# Shaping a nanobody against an acyl-CoA thioester hydrolase

The target is an acyl-CoA thioester hydrolase from Desulfuromonadales, possibly just one domain of the protein. Its binding site combines strands and loops and is rich in arginine. The binder is a 118-residue nanobody, numbered sequentially rather than by an antibody scheme.

Target sequence: MPQAAVEFEVRYAETDQMGVVHHANYLVWFELARTRYCAEAGLPYPEIEARGYLMIITRAEQDYRRAARYGDTIRASCRLDRISRRGLQFNYRIERGDELLTTGSTRHIWVKKDSLQPCSLPGELQEKFTDRDK

Starting nanobody: QVQLVESGGGLVQAGGSLRLSCAASRSNFPLFFMGWYRQAPGKQRELVADIYINGSTDYADSVKGRFTIARDNAKNTAYLQMNSLKPEDTAVYYCNAGDIDNLFDSLWGQGTQVTVSS

Structure prediction before any mutation:
């Protein structure tokens, strides 16, 4: 599975009094990489929503290894790990240069946008996630 | 550990009906989803119908209007009512089910033969 990545600098608002990025912000960074992944697969979030679907997080995990600090340049990357008609899982890496800071995963179910009820994703749309680079 | 106990199936003439059942044994809570896939000789396994714990359903286009899936959460059992059967519905039907933590490692039944004669 191909991956997507976003690079950015840590902002002051993301840090706590100790100058360390609060771990909740890694979930926001995962989302940046995930939305980029979906866009590169040909299904940006607005298109998924226009087709009547949402991805709803049911589980998020992270393994905090090293702190990110104000002014660090971060590379957040996302890879599709597993997919089914009922949901999908993404895996993430947060890096500073060659240094791995955090890994994580998010698990999602598909829901209908209007009702928020669980549903199956049509195979045509599922294939866009798996056929990204042939 | 949860096990799926399937029943129903058999031989029926075109236009007839059958009802499949799938019970999840050894589970204290309703499963997040239950459903059926089918596989005809020489073809890929395909989704027939899904039902979620909240009652939401999805059907393959080929069975819409003819098949109905339902569940009894107290018994952790799903039912597939198959009406107006056609010879192209002939396949092995596999119950498939899982909890929200098993979206990718779902459980499969051993399969039930459905044969529709013309």
């Amino acid at each position: 599975m191909p991956q997507a990545a976003v690079e950015f600098e840590v902002r002051y608002a993301e840090t706590d009094q100790m100058g360390v990025v609060h771990h909740a912000n890694y979930l926001v960074w995962f989302e940046l990489a995930r939305t980029r992944y979906c866009a590169e697969a040909g299904l940006p979030y607005p298109e998924i929503e226009a087709r009547g679907y949402l991805m709803i997080i049911t589980r998020a995990e992270q393994d905090y290894r090293r702190a990110a600090r104000y002014g660090d340049t971060i590379r957040a990357s996302c890879r599709l790990d597993r997919i089914s008609r009922r949901g999908l899982q993404f895996n993430y890496r947060i890096e500073r240069g060659d240094e791995l800071l955090t890994t994580g995963s998010t698990r999602h179910i598909w829901v209908k946008k209007d009702s928020l009820q669980p549903c199956s994703l049509p195979g045509e749309l599922q294939e866009k996630f798996t056929d990204r680079d042939k | 550990q949860v096990q799926l106990v399937e029943s129903g199936g058999g031989l029926v003439q075109a236009g007839g009906s059958l009802r499949l059942s799938c019970a999840a044994s050894r589970s204290n809570f309703p499963l997040f989803f239950m459903g059926w896939y089918r596989q005809a000789p020489g073809k890929q396994r395909e989704l027939v119908a899904d039902i979620y714990i909240n009652g939401s359903t999805d059907y393959a286009d080929s069975v819409k209007g003819r098949f109905t899936i339902a569940r009894d959460n107290a018994k952790n059992t799903a039912y597939l009512q198959m009406n107006s059967l056609k010879p192209e519905d002939t396949a092995v039907y596999y119950c498939n089910a899982g909890d929200i933590d098993n979206l990718f490692d779902s459980l499969w039944g051993q399969g039930t033969q459905v044969t529709v004669s013309s």

On the target, the strand portion of the site includes Thr58, Arg59, Arg82 to Ser84, Gly87 to Gln89 and Arg107 to Ile109. One loop carries Arg85 and Arg86, and another runs from Gln117 to Ser120.

All structures and binding effects here are computed, not observed. Each mutant is built on, and compared with, the best design so far, called the working design.

## S106P

What does a proline do in CDR3? The expected effect is neutral, so the working design stays. Neither serine nor proline at binder position 106 touches the target steadily. The binder's Leu103 gains packing against target Ile109, with no evident benefit.

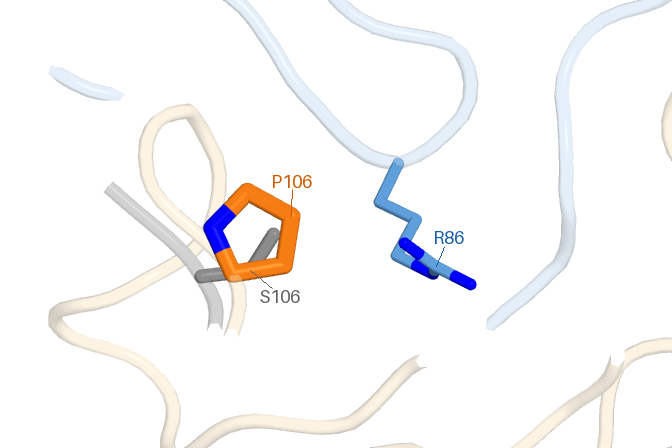
S106P near target Arg86, with the old side chain gray, the new one orange and target residues blue. Only one of the repeated predictions is pictured each time, with dashes for its possible hydrogen bonds; only those that persist from model to model count as bonds in the text.

## F33I + Y52N + N54R

What happens when CDR1 and CDR2 change together? This mutant is expected to hurt binding badly and has no reliable bound model. In the working design, the binder's Phe33 rests on target Arg86, and its Asn54 on Pro118. Its Tyr52 lies against Arg86, Pro118 and Cys119, hydrogen bonding to Ser120 and the Cys119 backbone. Losing both aromatic rings may leave Arg86 poorly supported.

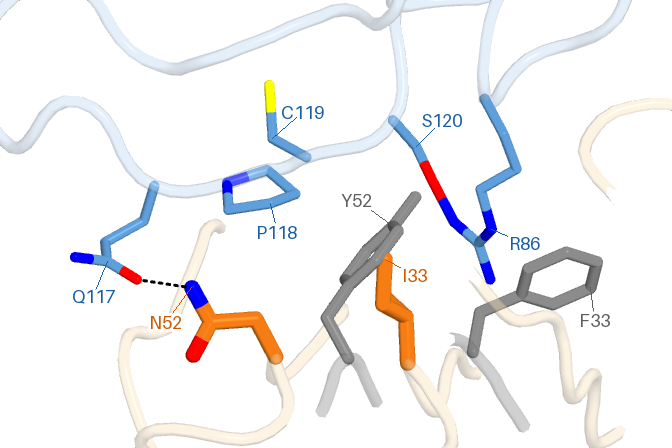
Y52N and F33I with target Arg86 and Gln117 to Ser120.

## Y52V + N54S + L103H

How do smaller CDR2 residues fare alongside a CDR3 histidine? They are expected to hurt severely, and the nanobody cannot be placed with confidence. Valine probably cannot span the two target loops as tyrosine does. However, the mutant also alters the binder residues touching target Pro118 and Arg107, so the cause is unresolved.

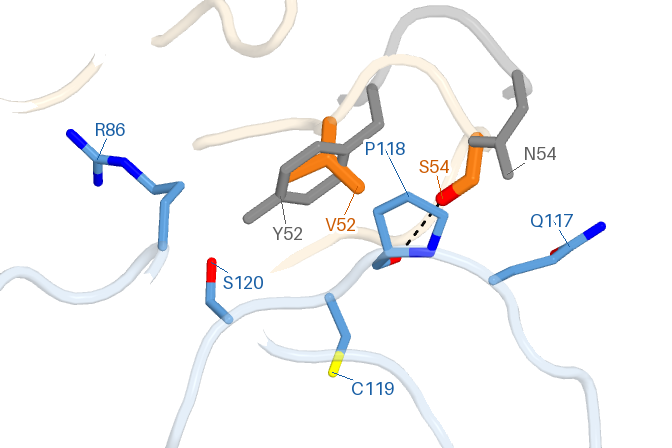
Y52V and N54S with target Arg86 and Gln117 to Ser120.

## Y52L + D58H

Can leucine and histidine serve in CDR2? The pair is expected to hurt greatly, again leaving the binding position uncertain. The binder's Asp58 normally touches target Cys119 and hydrogen bonds to Ser120. Histidine removes its negative charge, while leucine lacks the ring and hydroxyl of Tyr52, so both changes could disturb the same target loop.

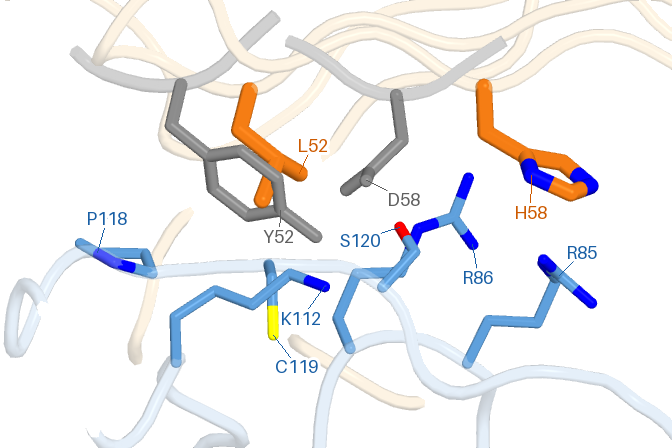
Y52L and D58H with target Arg85, Arg86, Lys112 and Pro118 to Ser120.

## Y52S + L103N + D105E

What comes of two smaller polar residues and a longer acid? This set is expected to hurt heavily, and no dependable complex emerges. Serine keeps a hydroxyl but lacks tyrosine's reach. Asparagine replaces the binder's hydrophobic contact with target Arg107, and glutamate lengthens the side chain that forms a salt bridge with Arg82.

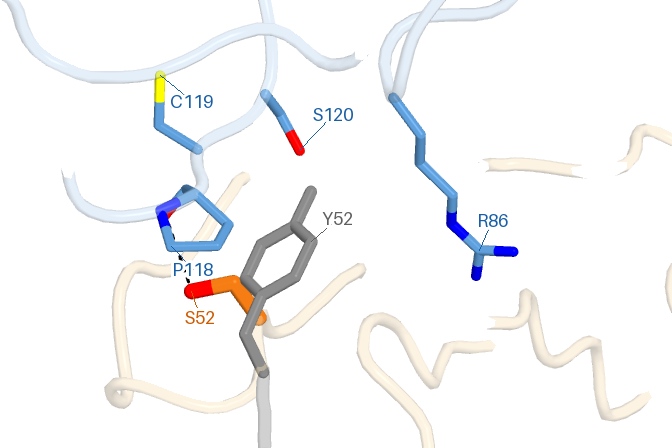
Y52S with target Arg86 and Pro118 to Ser120.

## D50G + Y52F

What if CDR2 keeps its ring but sheds polar groups? The changes are expected to hurt a great deal, with no trustworthy docked structure. The binder's Asp50 ordinarily forms a salt bridge with target Arg86 and a hydrogen bond with Ser120. Glycine offers neither, and phenylalanine lacks the tyrosine hydroxyl. A ring alone seems insufficient when both polar groups go.

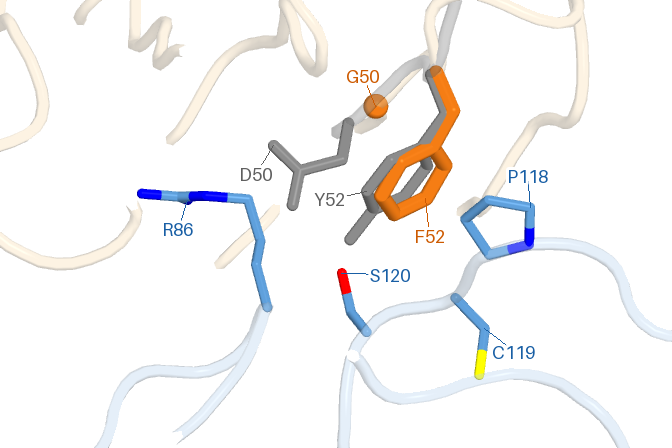
Y52F and D50G with target Arg86 and Pro118 to Ser120.

## N54G + G98A

What follows from adding a glycine to CDR2 and removing one from CDR3? This is expected to help, and the mutant becomes the working design. Binder position 54 gives up packing on target Pro118 and only grazes Gln117, while position 98 stays without a steady contact.

The binder's Asp50 and Asp58 gain salt bridges to target Arg85, although some contacts with Cys119 and Ser120 disappear. Glycine may let CDR2 settle differently, or alanine may steady CDR3, but neither change is tested alone.

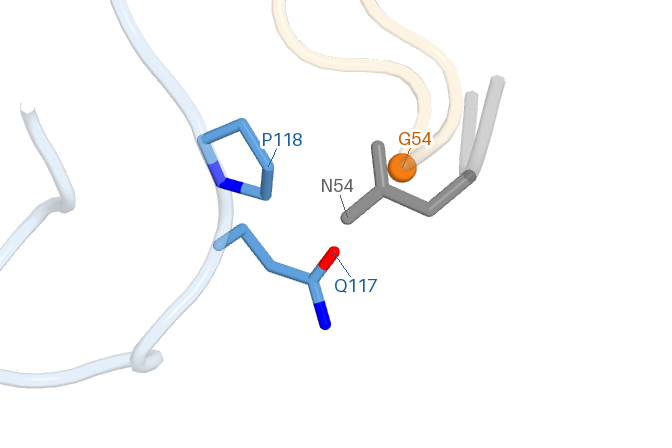
N54G with target Gln117 and Pro118.

## D50N + Y52K

How does a more positive CDR2 fare? It is expected to hurt sharply, and the bound arrangement becomes uncertain. Asparagine cannot keep the salt bridges from the binder's Asp50 to target Arg85 and Arg86. Lysine also puts a positive charge where the tyrosine ring meets Arg86, making repulsion plausible.

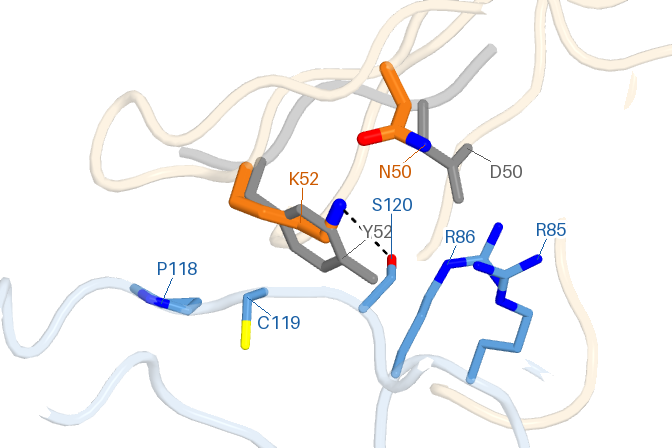
Y52K and D50N with target Arg85, Arg86 and Pro118 to Ser120.

## F33Y + F104G

What happens when one phenylalanine gains a hydroxyl and another becomes glycine? This mutant is expected to hurt substantially. The binder's Tyr33 still packs on target Arg86 and adds a hydrogen bond to its backbone, though Tyr52 loses its packing there.

The binder's Phe104 covers target Arg82, Ile83, Ser84, Gly87, Leu88 and Arg107, whereas glycine merely brushes Arg82. Uncovering this broad patch is the likelier cause.

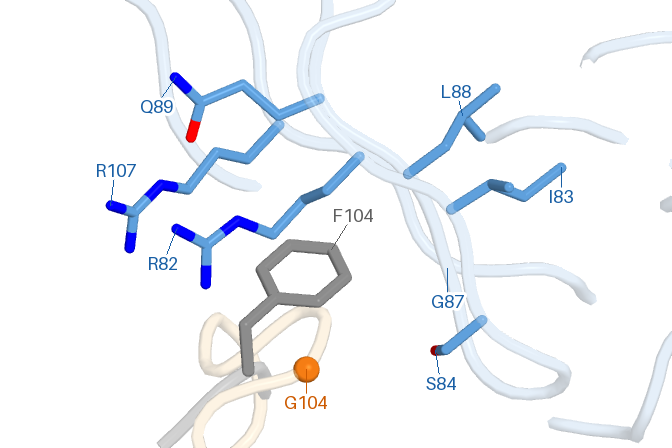
F104G with target Arg82 to Ser84, Gly87 to Gln89 and Arg107.

## D50Y + D101W + L103E

Can two acids become aromatic while a new acid enters CDR3? The combination is expected to hurt strongly. The binder's Tyr50 packs on target Arg86 but loses the salt bridges to Arg85 and Arg86. Its Trp101 trades a salt bridge with Arg59 for packing on Thr58 and Arg59.

The binder's Glu103 leaves target Arg107 for a hydrogen bond with Ser84 and a salt bridge with Arg86. These gains apparently cannot offset the losses or the added bulk.

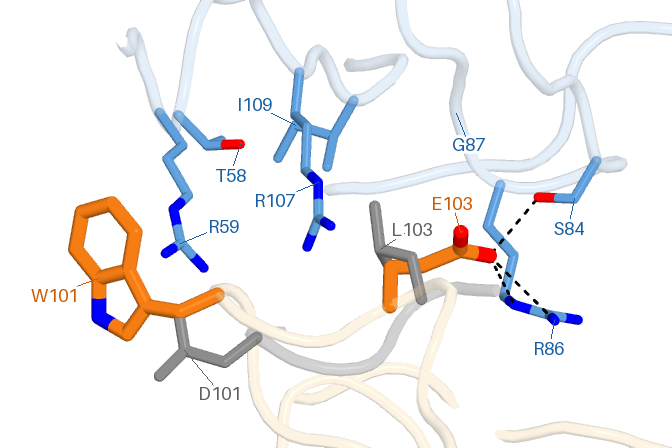
L103E and D101W with target Thr58, Arg59, Ser84, Arg86, Gly87, Arg107 and Ile109.

## S56R

Does arginine suit this CDR2 position? By itself, it is expected to hurt severely. The binder's Ser56 hydrogen bonds to the backbone of target Pro118. Arginine loses that bond and lies against Cys119 and Lys112, where the like charges probably repel.

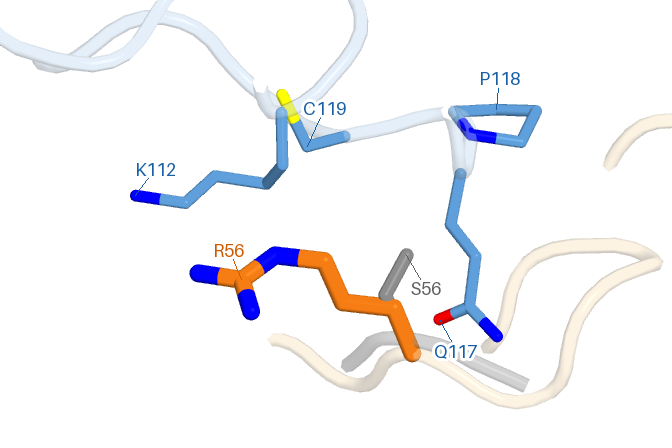
S56R with target Lys112 and Gln117 to Cys119.

## I100V

What does trimming one carbon from CDR3 do? It is expected to make little difference, and the working design keeps isoleucine. Valine at binder position 100 still packs on target Thr58 but no longer reaches Ile109, suggesting that the latter contact is dispensable.

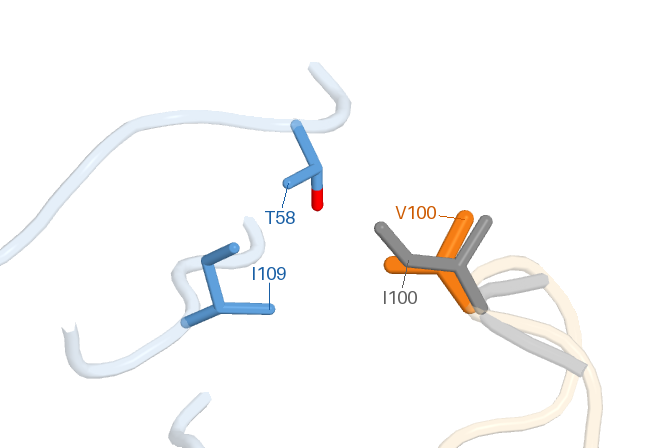
I100V with target Thr58 and Ile109.

## F29E

What about an acid in CDR1? This change is expected to help and joins the working design. Neither residue at binder position 29 contacts the target steadily. Elsewhere, the binder's Tyr52 gains a hydrogen bond to target Arg86, while its Asp101 loses the salt bridge to Arg59. The contacts do not clearly explain the gain, though extra negative charge may suit this basic site from a distance.

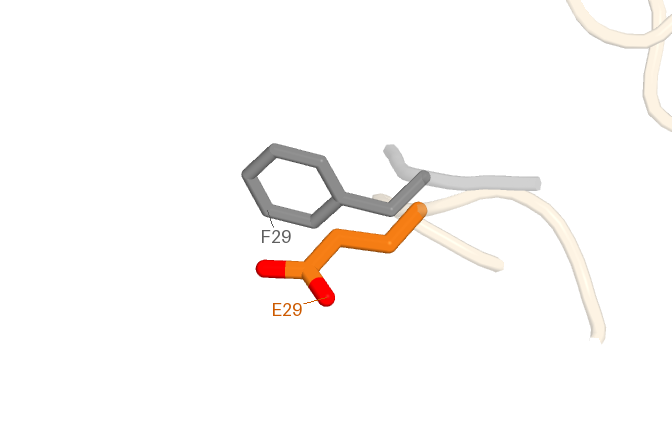
F29E, with no target residue close enough to be drawn.

## Y52W + F104L + D105H

How does a larger CDR2 ring combine with two CDR3 changes? Together they are expected to hurt badly. The binder's Trp52 preserves the packing but loses the hydrogen bonds to target Arg86 and Ser120. Its Leu104 gains a backbone hydrogen bond to Arg82 but abandons Ile83, Ser84 and Gly87. Its His105 touches Arg82 without the former salt bridge. Any of these losses could contribute.

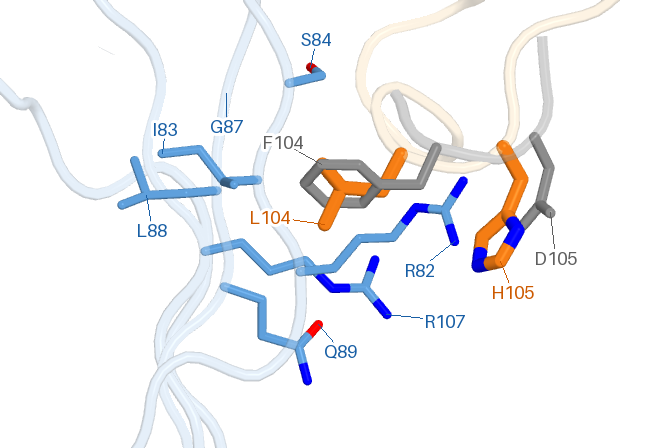
F104L and D105H with target Arg82 to Ser84, Gly87 to Gln89 and Arg107.

## L31I + F33Y + L103D

What do two conservative CDR1 changes and a CDR3 acid achieve? They are expected to hurt and are set aside. Binder position 31 has no steady contact either way, and Tyr33 keeps its packing on target Arg86. The binder's Asp103 only skims Arg86 and Arg107, where leucine packs on Arg107. The binder's Asp101 gains a salt bridge to Arg107, but its Asp50 and Tyr52 lose their polar links to Arg86, which may matter more.

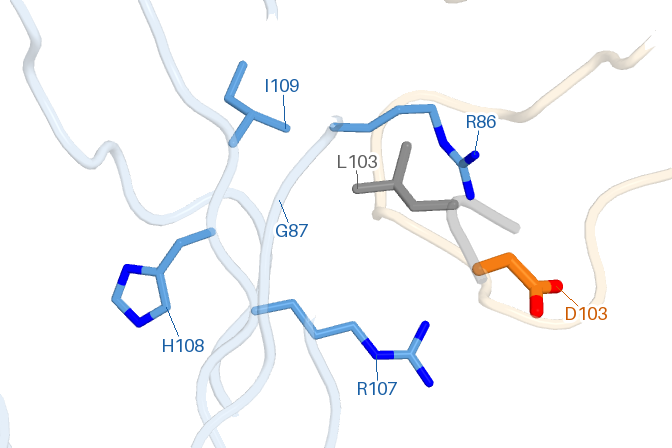
L103D with target Arg86, Gly87 and Arg107 to Ile109.

## D50Q + I100V + L103I

What results from an amide in CDR2 and two hydrophobic swaps in CDR3? The mutant is expected to help and becomes the working design. The binder's Gln50 exchanges salt bridges for hydrogen bonds to target Arg86 and Ser120. Its Ile103 shifts from Arg107 onto Arg86 and Gly87, and its Val100 keeps Thr58.

The binder's Tyr37 and Asn96 also gain hydrogen bonds to Arg86, while Tyr52 loses one and Asp58 loses its salt bridge to Arg85. Since I100V alone is neutral, the gain probably involves position 50, position 103 or both.

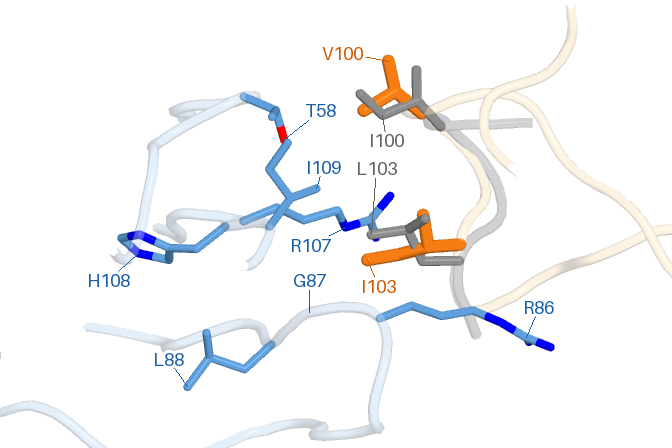
L103I and I100V with target Thr58, Arg86 to Leu88 and Arg107 to Ile109.

## What this target wants from a binder

The best design carries F29E + D50Q + N54G + G98A + I100V + L103I. Its interface is confidently modelled, and it is predicted to bind far better than the starting nanobody.

Final nanobody: QVQLVESGGGLVQAGGSLRLSCAASRSNEPLFFMGWYRQAPGKQRELVAQIYIGGSTDYADSVKGRFTIARDNAKNTAYLQMNSLKPEDTAVYYCNAADVDNIFDSLWGQGTQVTVSS

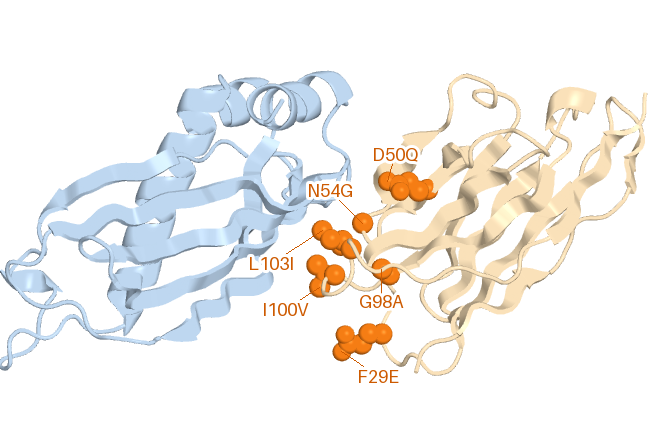
The final complex, with the target pale blue, the binder pale orange and the changed side chains as orange spheres.

The predictions favor surrounding target Arg86 with both packing and hydrogen bonds. The binder's Phe33, Tyr52 and Ile103 supply the packing, and its Tyr37, Gln50 and Asn96 the hydrogen bonds, so position 50 need not be charged. Tyr52 also reaches target Pro118 to Ser120, and every mutant replacing it fares much worse, though always alongside other changes.

In CDR3, the predictions favor a large aromatic residue at 104 to cover target Arg82, Ile83, Gly87 and Leu88. Branched hydrophobic residues suit 100 and 103. Glycine at 54 paired with alanine at 98 is also favored, as is glutamate at 29.

The predictions argue most directly against arginine at binder position 56, beside target Lys112. Less certainly, they discourage shrinking position 104, putting polar or acidic residues at 103, and stripping the polar groups from 50 and 52 together.